Q: The target is a 4-hydroxybenzoyl-CoA thioesterase from Piscirickettsiaceae, possibly just one domain of it: MPHPTQPPNSLPRNAFFSQPHQVKRDELDFLGHVNNKQYLTWMETLAWAHANAVGINEATQNACNRILIVHEHTMRFHKECLPNNSLILKTWLGQQLGACRRQRHFAFVRTRDDQTVFTATTVYVCIDRLTHRPKPIPNEFIQPYQATGP

The starting design is a 94-residue minibinder: SKFKNLNKLQQELYDAVEDLYKDAVKYLKEKGYKKEKELKKVLEDFDNDVEFVFEFIVEDEDLTDKEIEDGKKDLKEFKDYFIKEIKEKFKELQ

Predicted complex (target, then binder):
């Protein structure tokens, strides 16, 4: 039921990623609260940044003829974000569900009081671009996250 | 092949399960697994993947209730056959 708020201690360093984020005025609704759609935007941006940081990009996808598509998002809004909030946006790779699916977890933390304001889990399915059928996630999408770095 | 004269859906299901079988065997070879515990995990993942791929096909092709019912039976036959093949390949790698 609850999404994890932090990665397991055993997680390889490259399987975790975080970025600071300052809540912007154009991310708010008319009541001055963060528009809920912005959390999804932050998730997407963070996941892309993580992939790029470990060397996964369009060339990787082209070489494999595989893509990871979103099968499911599960999102929990725990606390409101306000215009002057600074956040740490955290993401990490989760459990592989068989050979074809993988979880990614998110936890967004408000820095002033270290409170988790948002958590989510995305399930990706790897598909063959030509046949549109599920296929095992290739090592090219796994191994970069397993490296511990220098 | 043990399976002959498959209709279009049966062939699609067979091909999907066979692809997963090939990937399972490749994984066994790459890891050099020799323990029963490791085989058990590969078979559990194979079983889960087969069930997921079937669900994906059901949704993607808007299968009727009859097609789903018949497909489940065919899928079980294909899965059981390839489970045996995975076990045989594991023994060969010993």
């Amino acid at each position: 039921m609850p999404h994890p708020t932090q990665p397991p201690n055993s997680l390889p360093r490259n399987a975790f990623f975080s970025q600071p984020h300052q809540v912007k005025r154009d991310e708010l609704d008319f009541l001055g609260h963060v528009n809920n759609k912005q959390y999804l935007t932050w998730m997407e941006t963070l996941a892309w940044a993580h992939a790029n940081a470990v060397g996964i990009n369009e060339a990787t996808q082209n070489a494999c003829n595989r893509i990871l598509i979103v099968h499911e998002h599960t999102m929990r809004f725990h606390k409101e974000c306000l215009p002057n909030n600074s956040l740490i946006l955290k993401t990490w790779l989760g459990q592989q569900l068989g050979a074809c699916r993988r979880q990614r977890h998110f936890a967004f933390v408000r820095t002033r009081d270290d409170q988790t304001v948002f958590t989510a889990t995305t399930v990706y399915v790897c598909i063959d671009r030509l046949t549109h059928r599920p296929k095992p996630i290739p090592n090219e999408f796994i191994q970069p996250y397993q490296a511990t770095g220098p | 092949s043990k399976f002959k004269n498959l209709n279009k859906l049966q062939q699609e299901l067979y091909d999907a399960v066979e692809d997963l079988y090939k990937d399972a065997v490749k994984y066994l070879k790459e890891k050099g697994y020799k323990k029963e515990k490791e085989l058990k995990k590969v078979l559990e993942d194979f079983d889960n993947d087969v069930e997921f791929v079937f669900e994906f096909i059901v949704e993607d092709e808007d299968l009727t209730d009859k097609e789903i019912e018949d497909g489940k039976k065919d899928l079980k036959e294909f899965k059981d056959y390839f489970i045996k093949e995975i076990k045989e390949k594991f023994k060969e790698l010993q």

Where do they meet?

A: Binder helices 1 and 2 lie against the target's G98–C100 and H132–P136 loops and neighbouring strands. Uncharged side chains on helix 2 cover a patch around target V125, I127 and P134, while acidic ones pair with target R133 and K135. All structures and binding changes here are computed, not measured. Each mutant is compared with the reference, the best design so far.

Q: Binder E12 forms a salt bridge with target R133, and D49 rests on target G98 and A99, hydrogen-bonding to the A99 backbone. Should I expect E12K with D49Y to leave binding intact, or change it?

A: Change it, much for the worse, in the prediction. No reliable pose emerges. Lysine may repel R133 and tyrosine may crowd the loop, but their effects cannot be separated.

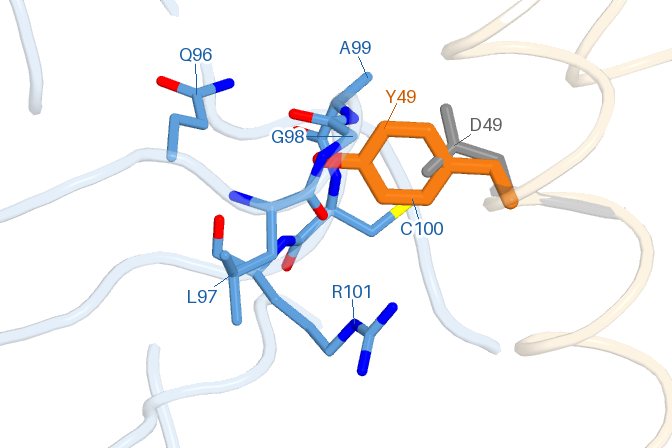
D49Y overlaid on the reference pose near target G98 and A99, with the old side chain gray, the new one orange and target residues blue. Only one of the repeated predictions is pictured each time, with dashes for its possible hydrogen bonds; some don't hold up in repeat predictions, and the text doesn't count them.

Q: Binder L20 grazes target C100, while F52 sits against target H71, R101, V125 and P134. Does L20V with F52Q improve or worsen binding?

A: It is predicted to worsen it greatly, leaving the placement uncertain. Both edits remove nonpolar surface, which may leave too little to bury against the target.

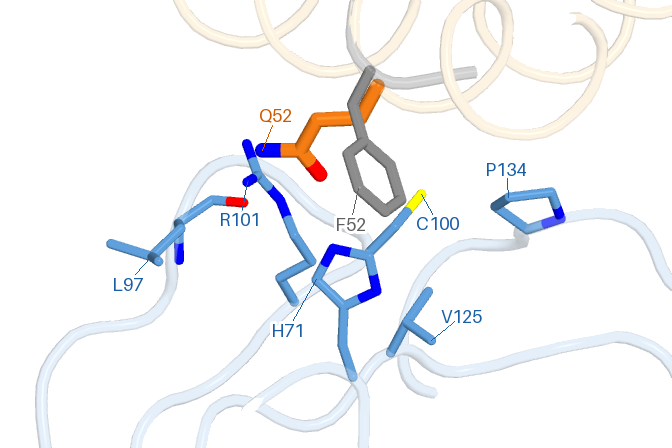
F52Q overlaid on the reference pose among target H71, R101, V125 and P134.

Q: Does F52H alone, in that same patch, weaken the interaction?

A: Yes, the modelled interaction plainly weakens, again without a dependable pose. Histidine keeps a ring, but a smaller, more polar one, probably a poorer match for valine and proline.

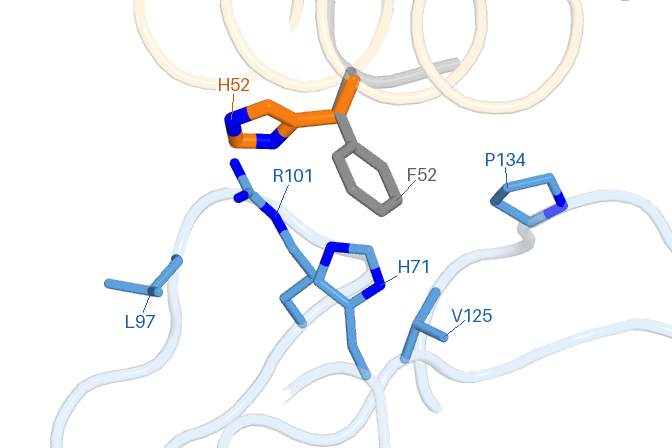
F52H overlaid on the reference pose near target H71, V125 and P134.

Q: Binder D23 leans on target P136. How would you categorise D23Y?

A: Strongly affinity-enhancing, as computed. Y23 keeps P136, extends over target G98 and A99, and hydrogen-bonds to target Q96. Elsewhere, binder E61 settles against R133 and D45 leaves G98. A flat ring probably suits the exposed surface of these small residues, with its hydroxyl reaching a polar partner beyond. This mutant becomes the reference.

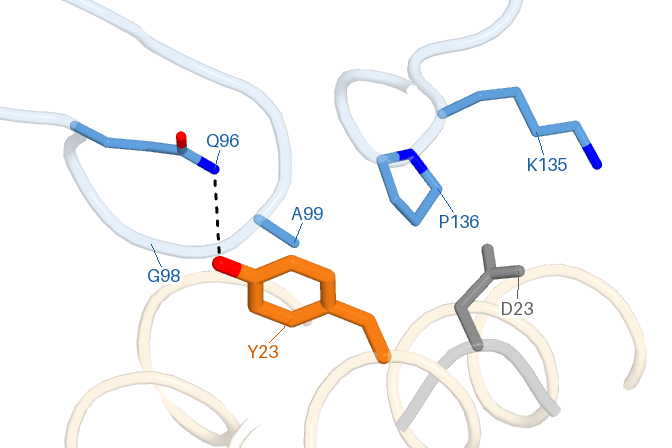
D23Y beside target Q96, G98, A99 and P136.

Q: Binder D45 now has no lasting contact. Does the D45S mutant hold onto the target as well as before?

A: Yes, about as well, by prediction. Serine only brushes target G98, so this edge position seems to contribute little. The reference keeps D45.

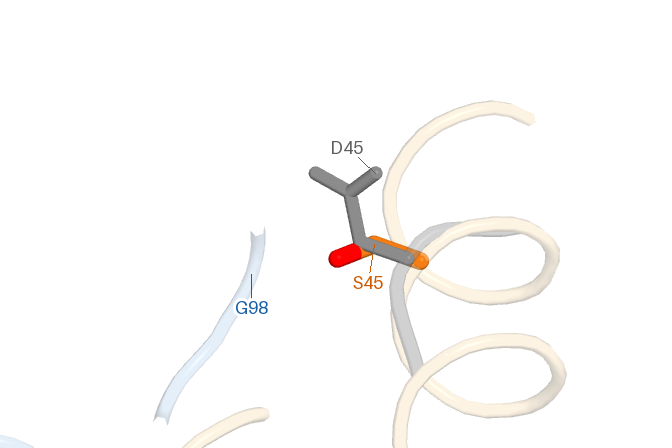
D45S next to target G98.

Q: Binder K26 just skims target N139. Suppose K26E were introduced: what would happen?

A: Probably little change in predicted binding. Glutamate finds no steady partner, and the lost contact was presumably too faint to matter. K26 stays.

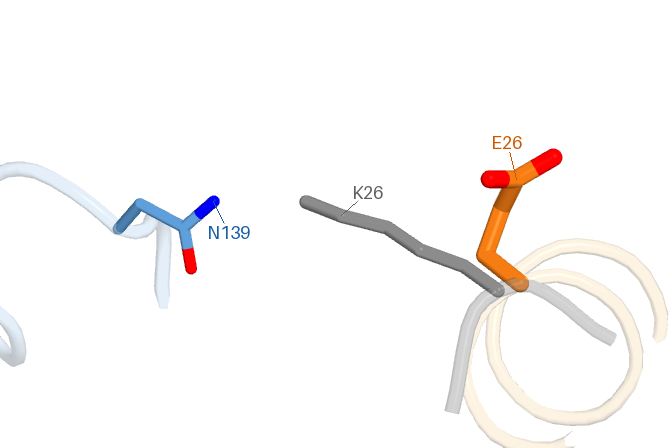
K26E near target N139.

Q: Binder Y23 touches target Q96, G98, A99 and P136. Should I expect Y23L to preserve binding or alter it?

A: Alter it, with a large predicted loss. Leucine retains A99 and P136 but loses G98 and the Q96 hydrogen bond. With aspartate also inferior here, tyrosine's reach, ring and hydroxyl seem to offer something that hydrophobicity alone does not.

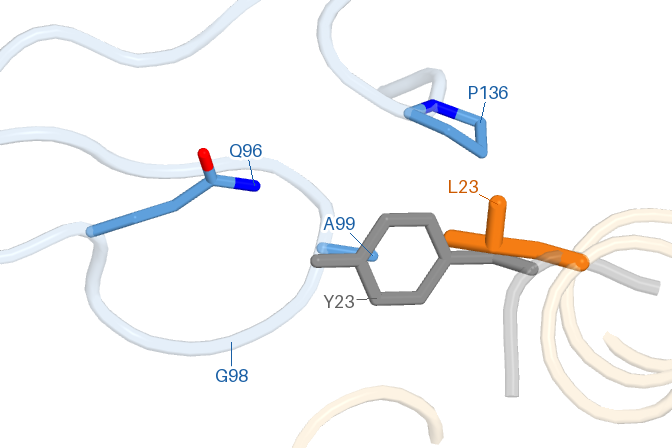
Y23L with target Q96, G98, A99 and P136.

Q: Binder E12 lies against R133 in its salt bridge, and D49 still bonds to the A99 backbone. Is E12T with D49L better or worse?

A: Much worse, the prediction says, with no trustworthy pose. Threonine cannot supply the charge pairing, nor leucine's side chain the hydrogen bond. Either loss could be responsible.

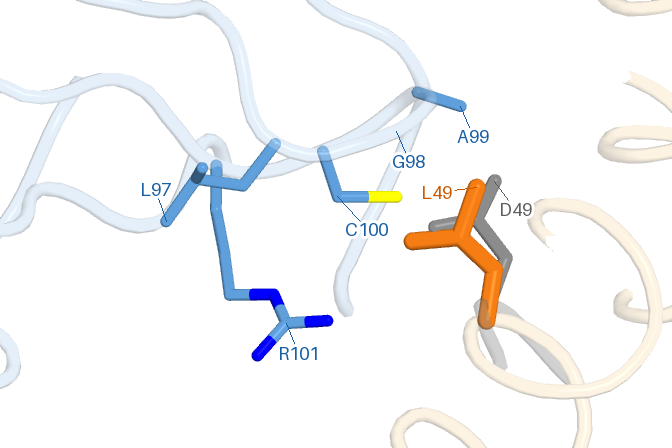
D49L overlaid on the reference pose beside target G98, A99 and C100.

Q: Binder D19 forms a salt bridge with target K135, and F52 occupies the patch around V125. Does D19N with F52Y weaken the interaction?

A: Yes, it is predicted to weaken sharply. N19 touches K135 without the salt bridge, and Y52 keeps phenylalanine's neighbours. The lost charge or an awkwardly buried hydroxyl might be the cost, but the contacts do not settle it.

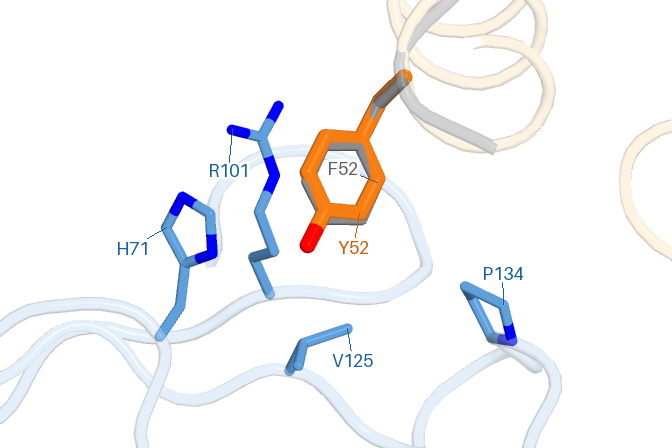
F52Y among target H71, R101, V125 and P134.

Q: How would you classify F52K, replacing the ring that meets H71, R101, V125 and P134?

A: Heavily affinity-reducing in the prediction. Of those partners, lysine keeps only R101, bringing like charges together. Binder F56 picks up V125, but I57 and E61 stop packing against R133, and D60 loses its salt bridge there. Repulsion and lost nonpolar cover probably shift the helix.

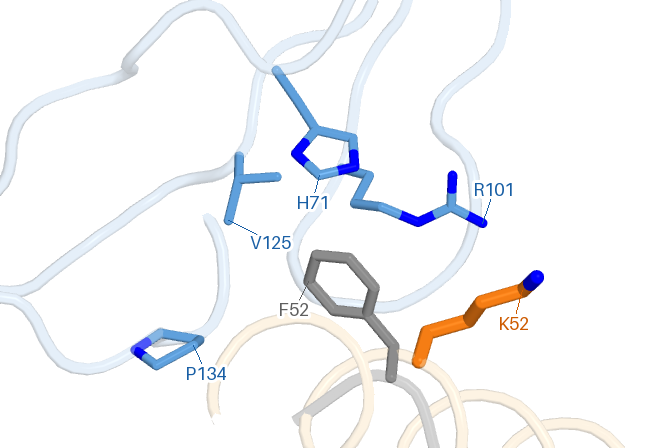
F52K with target H71, R101, V125 and P134.

Q: With arginine replacing that ring instead, does the F52R mutant hold on as well as the reference?

A: No, it is expected to hold far less well. R52 touches R101 and hydrogen-bonds to the target L97 backbone, but abandons H71, V125 and P134. The same changes appear around V125 and R133 as with lysine. A new hydrogen bond apparently cannot repay the lost packing.

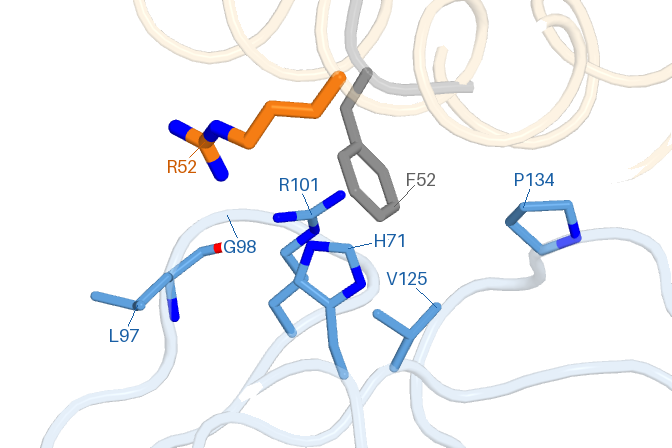
F52R near target L97, R101 and V125.

Q: Binder L20 lightly touches target A99 and C100, and D49 sits on G98 and A99. What would follow from L20A with D49W?

A: Predicted binding would drop steeply, with no convincing pose. Tryptophan may be too bulky for this close approach to the backbone, though shrinking L20 could also contribute.

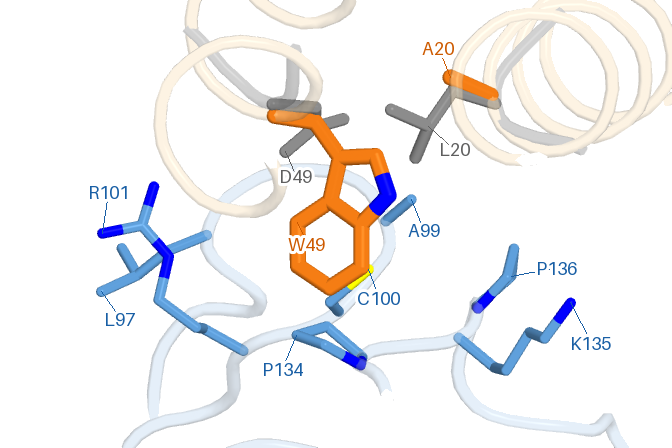
D49W and L20A overlaid on the reference pose near target A99, C100 and P134.

Q: Take E12, paired with R133, and D49, bonded to A99, once more. Should I expect E12Y with D49I to change binding?

A: Yes, the prediction is far worse, and the pose is again unresolved. Each D49 replacement so far removes a compact hydrogen-bond acceptor and fares badly, which suggests aspartate matters. All came with a second edit, however.

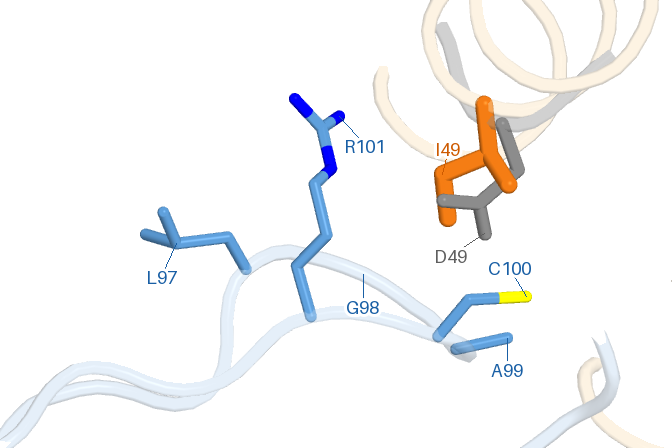
D49I overlaid on the reference pose beside target G98, A99 and C100.

Q: Binder E12 and D19 form salt bridges with target R133 and K135, respectively. Does E12K with D19H help or hurt?

A: It hurts predicted binding badly. K12 places a positive charge near R133, H19 lies against K135 and P136 without a salt bridge, and binder E61 no longer packs against R133. The pair probably spoils the charge match with this basic loop.

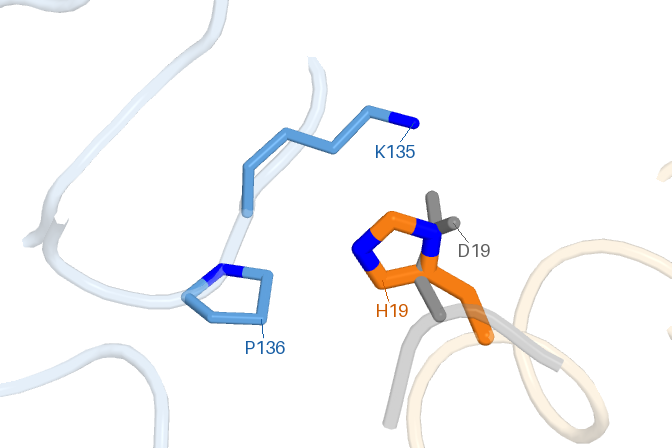
D19H beside target K135 and P136.

Q: Binder L20 only grazes A99 and C100, while F52 covers H71, R101, V125 and P134. Does L20F with F52Q weaken the interaction?

A: No, the computed interaction is essentially unaffected. F20 spreads across target A99, C100 and P134–P136, while Q52 touches C100, V125 and P134. Binder D49 gains a bond to the C100 backbone, D45 reaches G98 and F56 reaches V125, though E61 loses its packing on R133.

F52Q fared badly alongside L20V, so a ring from helix 1 may compensate for the one removed from helix 2. That earlier mutant also lacked Y23, which clouds the comparison. Neither edit is kept.

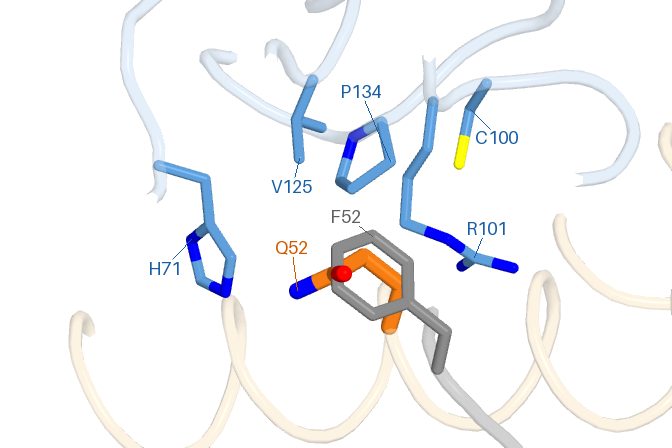
F52Q near target C100, V125 and P134.

Q: Binder D19 pairs with target K135, and F56 now rests only on target P134. Which category does D19T with F56W fall into?

A: Affinity-enhancing, a clear predicted gain. W56 spans target V125, I127, R133 and P134 and hydrogen-bonds to the H132 backbone. T19 gives up the salt bridge and leans on P136, while binder D45 returns to G98. The larger ring plausibly fills the patch better, though neither edit appears alone. Both enter the reference.

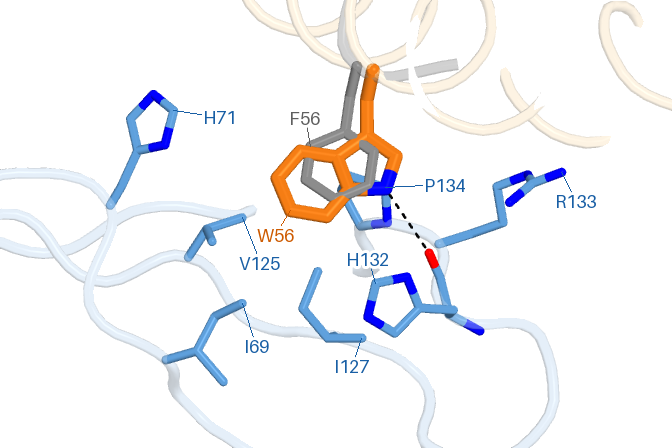
F56W among target V125, I127, H132, R133 and P134.

Q: Binder W56 has that broad footprint, and E61 lies against R133 in a salt bridge. Does the mutant with W56Y and E61D hold on as well?

A: Yes, about equally well in the prediction. Y56 keeps only I127 and P134, and D61 preserves the salt bridge without the packing. The contacts do not explain why these losses cost so little, but they caution against treating the H132 bond as essential. The reference is unchanged.

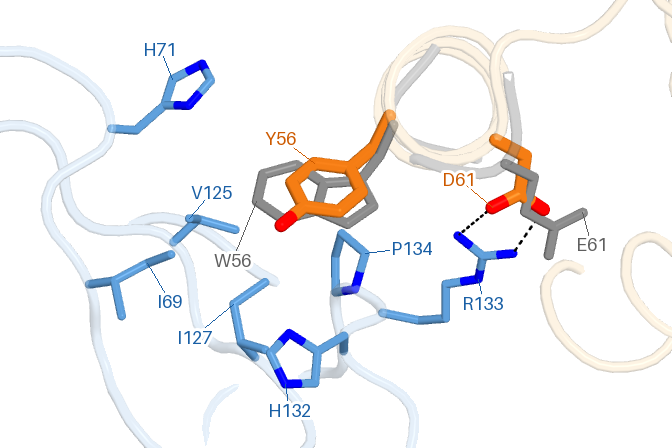
W56Y and E61D with target I127, H132, R133 and P134.

Q: Which design comes out best overall?

A: The one carrying D19T, D23Y and F56W. It has a confidently modelled interface and is predicted to bind far better than the start: SKFKNLNKLQQELYDAVETLYKYAVKYLKEKGYKKEKELKKVLEDFDNDVEFVFEWIVEDEDLTDKEIEDGKKDLKEFKDYFIKEIKEKFKELQ

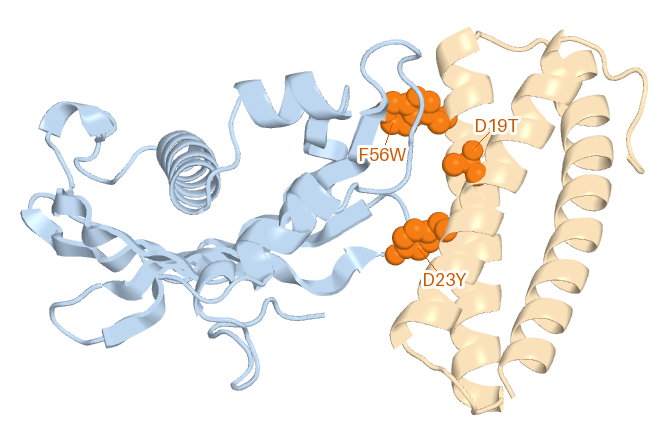
The final complex, with the target pale blue, the binder pale orange and side chains that differ from the start as orange spheres.

Q: What does this target want from a binder?

A: The predictions favor aromatic cover with well-placed polar groups. At binder position 23 they favor tyrosine, lying across target G98, A99 and P136 and reaching Q96. At 52 they favor phenylalanine against V125 and P134; histidine and positive side chains do poorly, and glutamine is tolerated only in the mutant that also has F20. Position 56 suits a large aromatic near I127 and P134, with tryptophan, or tyrosine alongside D61, doing comparably.

They also favor keeping D49 against the A99 backbone and acids at binder 12, 60 and 61 around target R133, although these were not tested singly. The salt bridge from position 19 can be spared, at least with T19 and W56 together, and positions 26 and 45 tolerate the edits tried. Avoid positive charge facing target R101 or R133, bulky or nonpolar replacements for D49, and removing a central ring without supplying other cover.